# Editing a minibinder against a Flavobacteriaceae START domain protein

The starting design is a helical minibinder of 84 residues. It rests its second and third helices, and the loop between them, against a START domain-containing protein from Flavobacteriaceae. All structures and outcomes here are computed from predicted interfaces, not measured.

Target sequence: MKLVLITLIVINSFLQSNWELKKEKDGIKVYLTKSDDSKIKTFKVETFVKAKPREIADAVVDLENNYKWFVNVEKAELLEQLGTDEFVFKQVIQVPFPFKDREVIEYCVVKELPNGVVRIDLKEDSTFIPVSDDYVRMPISRGYWILTPSGDGTDIEYSFLADPGGNIPAWLANQFIVSNPFKTIKGLREYLKN

Starting binder: SKEEKRELIAEAMRLAREIIANIDRPGGAKEPMEEFLALMDKLMDDDFDFDDDDIDDDDFDLLDEFIGLQIKLNVRIQEALRAQ

Binder residues Met33, Phe36, Leu37, Leu73 and Ile77 gather around target Phe97, while binder Gln70 and Asn74 hydrogen-bond to the backbone of the loop that carries it. Helix 3 also lays Phe60, Leu63, Asp64, Ile67 and Ile71 along the target's helical stretch from Leu172 to Lys183. From the binder's loop, Phe48 and Phe50 meet target Trp171.

Each round edits the incumbent, the best design so far.

## Round 1: L43F, N74L, I77V

With L43F, N74L and I77V present, the binder's hold is predicted to loosen sharply. In the incumbent, Leu43 makes a backbone hydrogen bond to target Trp171, Asn74 bonds to the backbone of target Val95 and Phe99, and Ile77 touches target Phe97. The variant cannot be placed reliably. Leucine cannot make asparagine's side-chain hydrogen bonds, a plausible cause, though the edits are not separated.

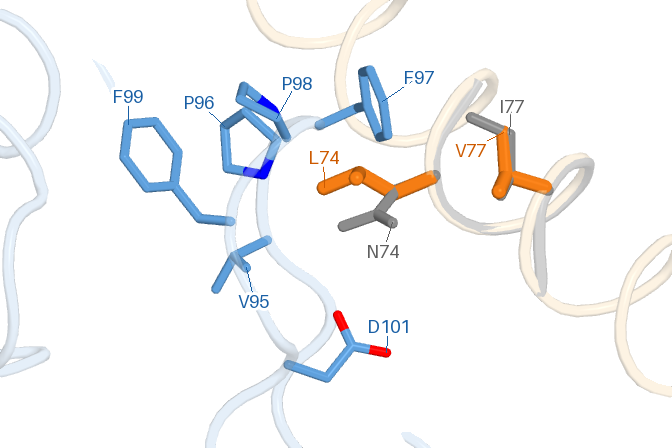
N74L and I77V overlaid on the earlier pose near target Val95, Phe97 and Phe99, with old side chains gray, new ones orange and target residues blue. Here and below, any dashes link polar atoms that lie close in one sampled model; the discussion ignores those that don't recur across predictions.

## Round 2: D52E, D64W, I77A

Together, D52E, D64W and I77A appear highly detrimental to predicted binding. Incumbent Asp52 pairs with target Lys22 and Lys41, and Asp64 engages target Ser179 and Lys183. No dependable complex emerges after editing. Glutamate keeps the charge at 52, so the likelier costs are the lost acid at 64 and the smaller side chain beside target Phe97.

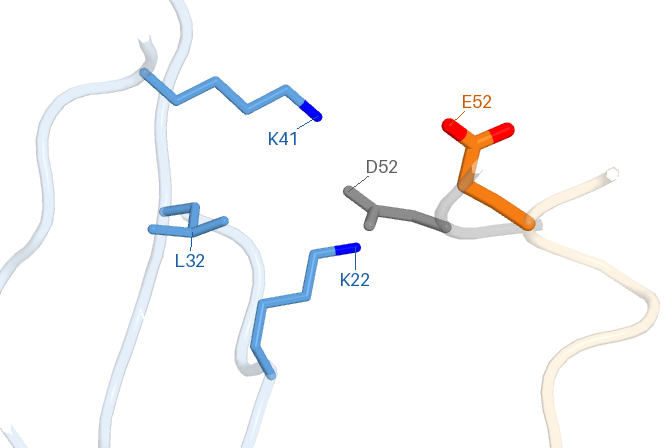
D52E overlaid on the earlier pose, with target Lys22, Leu32 and Lys41.

## Round 3: F60I

The binder with F60I is predicted to underperform the incumbent by a wide margin. Its original Phe60 lies against target Lys23, Gln175 and Val178, and this edit alone leaves the docking uncertain. Isoleucine is also hydrophobic, which suggests that the ring's reach and flat shape matter.

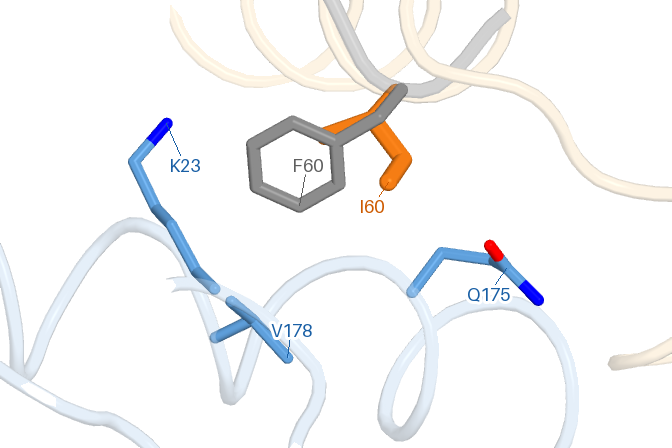
F60I among target Lys23, Gln175 and Val178.

## Round 4: D49N, L63D, I71H

Evaluated with D49N, L63D and I71H, the binder is expected to bind far more weakly than the incumbent. Beforehand, binder Asp49 only grazes target Trp171, Leu63 leans on target Gln175, and Ile71 nestles among target Asn72, Val95, Pro96 and Phe176. The variant finds no convincing position, perhaps because polar groups at 63 and 71 are costly to bury.

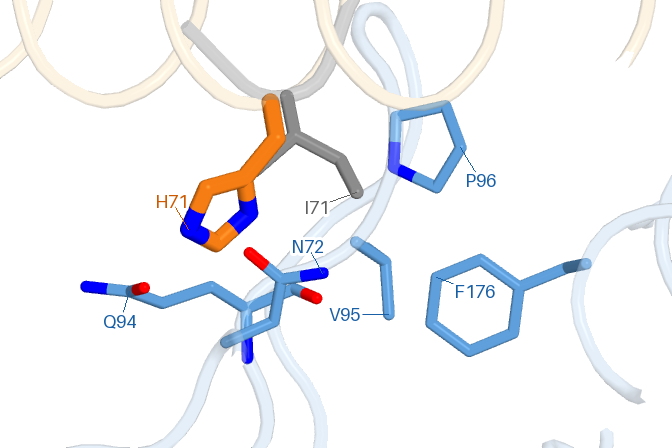
I71H overlaid on the earlier pose, with target Asn72, Val95, Pro96 and Phe176.

## Round 5: I67R, Q70V, L73S

I67R, Q70V and L73S on the binder send predicted binding far below the incumbent's. Binder Ile67 originally meets target Leu172, Gln175 and Phe176, Gln70 bonds to the backbone of target Phe97, and Leu73 flanks that same residue. With no trustworthy pose to inspect, a buried charge, a missing amide and reduced nonpolar cover are all possible causes.

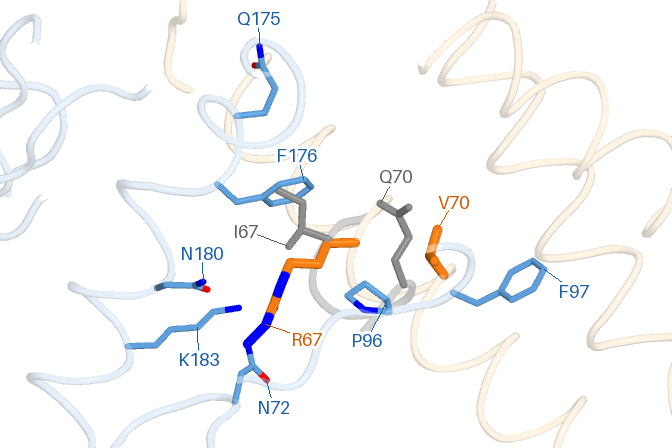
I67R and Q70V near target Pro96, Phe97, Gln175 and Phe176.

## Round 6: L37E, F48W, I71T

The prediction marks L37E, F48W and I71T as strongly affinity-reducing. In the incumbent, Leu37 contacts target Phe97 and Pro98, Phe48 contacts target Trp171, and Ile71 sits between the target's loop and helix. The new arrangement is unresolved. Glutamate and threonine may be too polar for these surfaces, and the larger ring at 48 could also contribute.

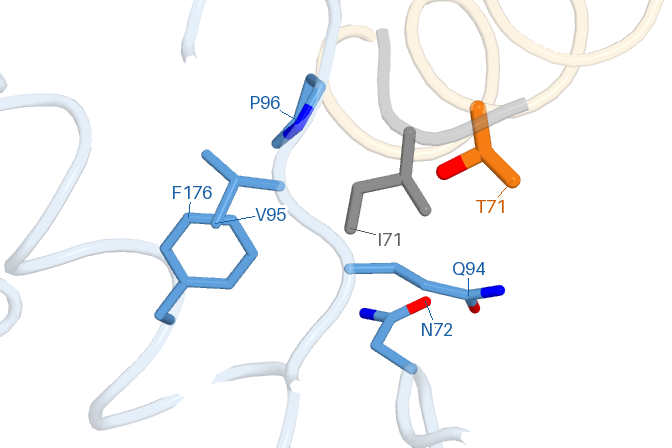
I71T beside target Asn72, Val95, Pro96 and Phe176.

## Round 7: L43W, I67H, I77M

Provided L43W, I67H and I77M are all present, the modelled hold loosens greatly, and no reliable pose remains. Histidine puts a polar ring where binder Ile67 fits against target Leu172 and Phe176. The other edits reshape side chains near target Trp171 and Phe97, so the loss cannot be assigned to one position.

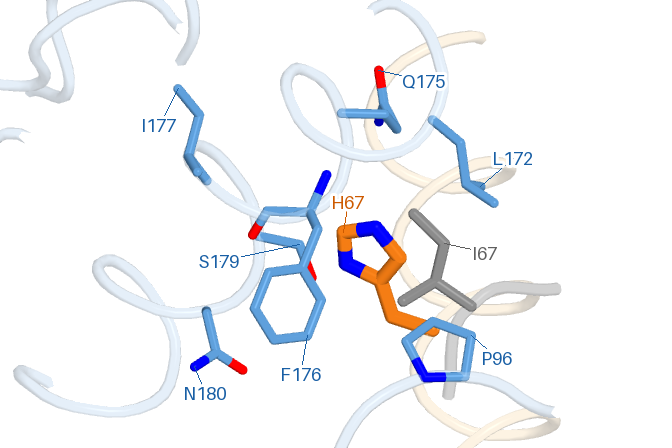
I67H overlaid on the earlier pose, with target Leu172, Gln175 and Phe176.

## Round 8: M40F

M40F appears beneficial to predicted binding. Binder Met40 touches target Pro98, whereas Phe40 keeps that contact and also reaches target Phe99. Aromatic rings pack well against both proline and other aromatics, so fuller coverage of this loop probably explains the gain. M40F is carried forward in the new incumbent.

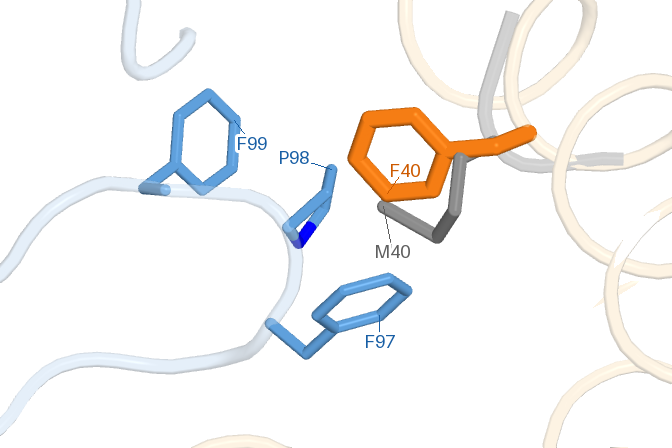
M40F beside target Phe97, Pro98 and Phe99.

## Round 9: F40L, Q70E, N74S

The binder with F40L, Q70E and N74S falls far short of the incumbent in predicted binding, and its placement is uncertain. It gives up the ring against target Pro98 and Phe99 and puts a charge beside target Pro96. Serine may also be too short to reproduce binder Asn74's bonds to the target backbone.

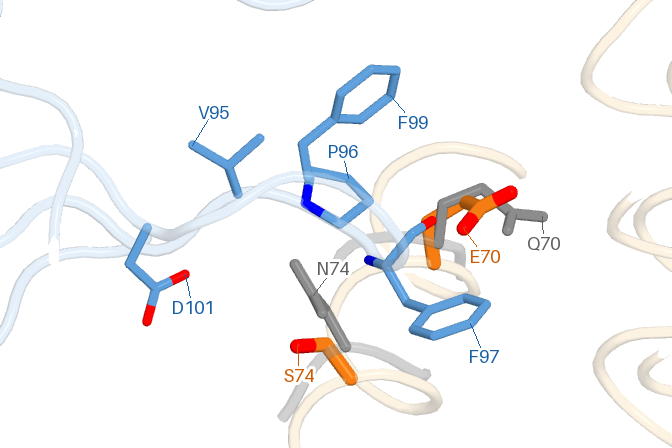
N74S and Q70E near target Val95, Pro96, Phe97 and Phe99.

## Round 10: F48Y, F60I, L63N

Evaluated with F48Y, F60I and L63N, the binder is computed to bind much more weakly than the incumbent. Binder Tyr48 now only brushes target Trp171, and Ile60 retains target Val178 but loses Lys23 and Gln175. Binder Asn63 stays against target Gln175 and adds a hydrogen bond to it.

Elsewhere, binder Leu37 gains contact with target Pro98, and binder Ile55 with target Lys22. However, binder Phe66 and Ile67 leave target Leu172, and binder Ile71 leaves target Phe176. The gains apparently cannot repay poorer packing along the target helix.

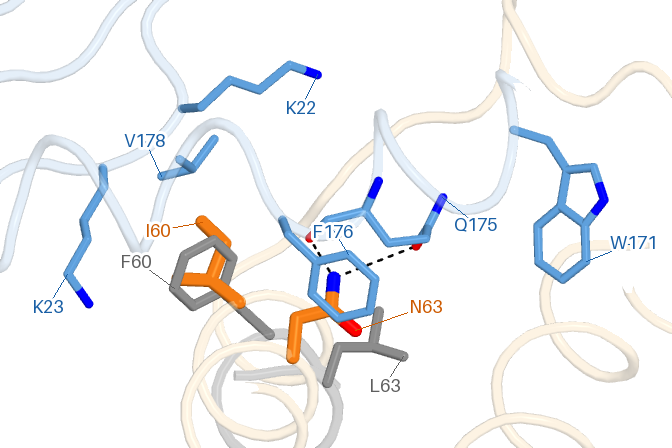
F60I and L63N with target Lys23, Trp171, Gln175 and Val178.

## Round 11: L63D

L63D on the binder takes predicted binding steeply down from the incumbent. Binder Leu63 rests on target Gln175, while the aspartate variant has no credible docking. A carboxylate here probably sheds water without finding a compensating charge. This edit alone could have been enough for the loss in round 4.

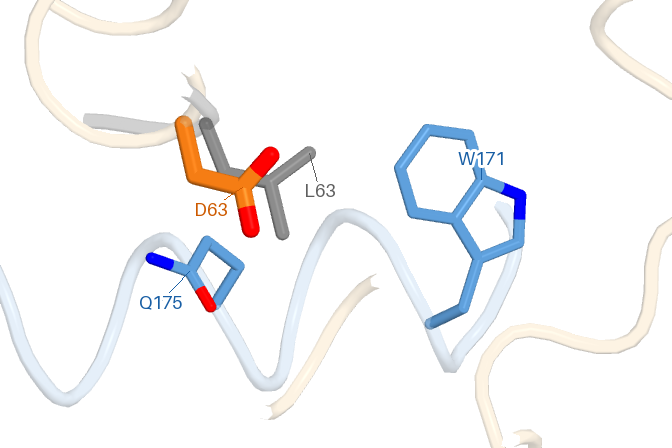
L63D overlaid on the earlier pose, with target Trp171 and Gln175.

## Round 12: F48I, D64N, N74R

As a set, F48I, D64N and N74R are predicted to be severely affinity-reducing. The edits remove the binder's ring beside target Trp171, its charge opposite target Lys183, and its compact amide at the backbone of target Val95 and Phe99. Any of these could matter, and the modelled complex is too uncertain to say which.

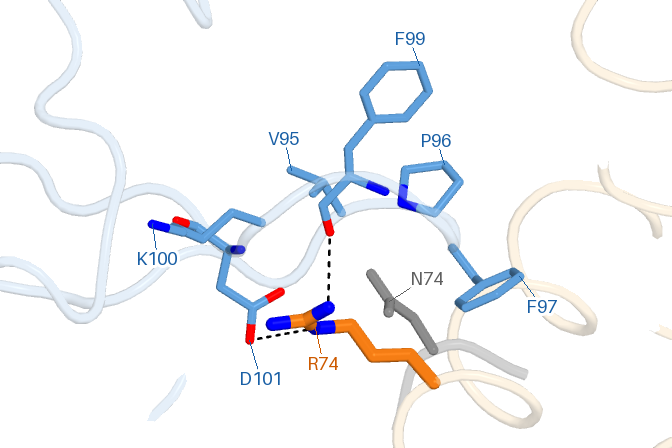
N74R near target Val95, Phe97, Phe99 and Asp101.

## Round 13: L63A

With L63A present, the binder's hold is expected to loosen. Binder Ala63 still touches target Gln175, so the contacts alone do not explain the decline. It is milder than with aspartate, suggesting that this position tolerates lost bulk better than a negative charge. Leu63 stays.

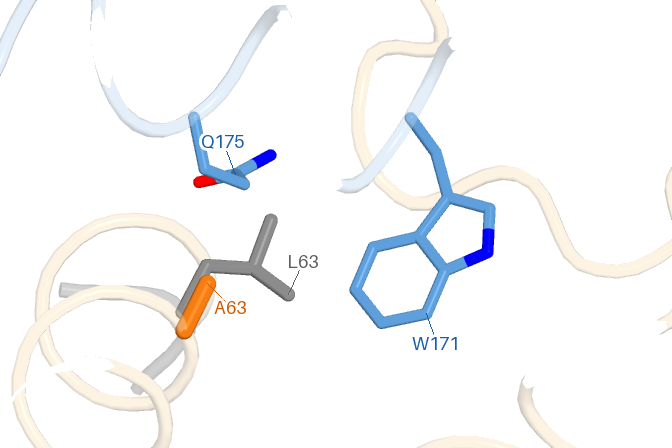
L63A beside target Trp171 and Gln175.

## Round 14: M44A, I55Y, Q78K

M44A, I55Y and Q78K together appear beneficial to computed binding. Binder Met44 lies against target Phe99 and Pro169, whereas Ala44 scarcely reaches Pro169. Binder Asn74 also loses its packing against target Pro96.

In exchange, positions that had no lasting contact join in: binder Tyr55 hydrogen-bonds to target Gln175, and Lys78 forms salt bridges with target Glu74 and Asp101. These additions plausibly outweigh the lost packing, though no edit is isolated. All three enter the incumbent.

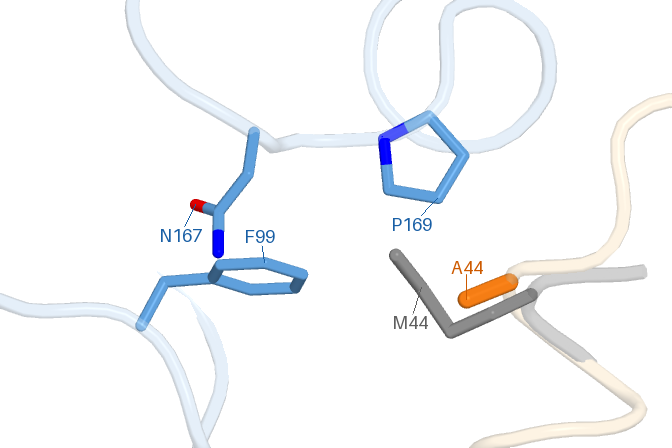
M44A with target Phe99, Asn167 and Pro169.

## Round 15: A16I, D57E, G68D

The binder with A16I, D57E and G68D is predicted to outbind the incumbent. Binder positions 16 and 57 have no persistent target contact before or after, but Asp68 forms a salt bridge with target Lys183 that glycine could not. Binder Gln70 regains a hydrogen bond to the backbone of target Phe97. Meanwhile, binder Phe48 loses a backbone hydrogen bond to target Trp171, and Phe66 leaves target Leu172.

The new charge pair is the most direct explanation, although the other edits might act through the binder's fold. All three are kept.

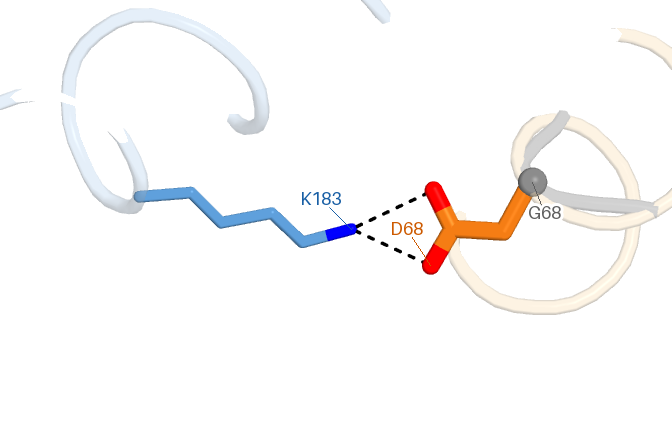
G68D with target Lys183.

## The design with A16I, M40F, M44A, I55Y, D57E, G68D and Q78K

The best design combines rounds 8, 14 and 15. It is predicted to bind far better than the start, and its interface is modelled with confidence.

Final binder: SKEEKRELIAEAMRLIREIIANIDRPGGAKEPMEEFLALFDKLADDDFDFDDDDYDEDDFDLLDEFIDLQIKLNVRIKEALRAQ

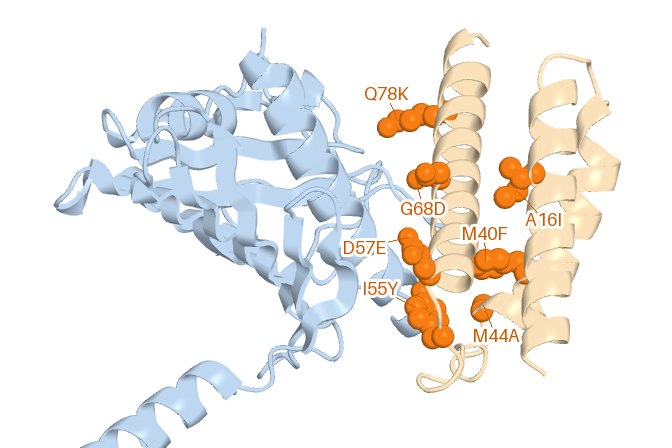
The whole final complex, with the target pale blue, the binder pale orange and side chains that differ from the start as orange spheres.

## What this target wants from a binder

The predictions favor a hydrophobic cradle for target Phe97, built from binder positions 33, 36, 37, 73 and 77, with phenylalanine at 40 covering target Pro98 and Phe99. The amides of binder Gln70 and Asn74 satisfy that loop's backbone. Along the target helix, the favored binder side chains are phenylalanine at 48 and 60, leucine at 63, and isoleucine at 67 and 71.

Around this core, the predictions favor matched polar partners: binder acids at 64 and 68 for target Lys183, lysine at 78 for target Glu74 and Asp101, and tyrosine at 55 for target Gln175.

Single edits support the ring at binder position 40 and argue against isoleucine at 60 and aspartate or alanine at 63. The other preferences rest on contacts and combined edits, so they are less certain. These include avoiding polar or charged side chains at 37, 67, 71 and 73, and keeping the acid at 64 and the amides at 70 and 74.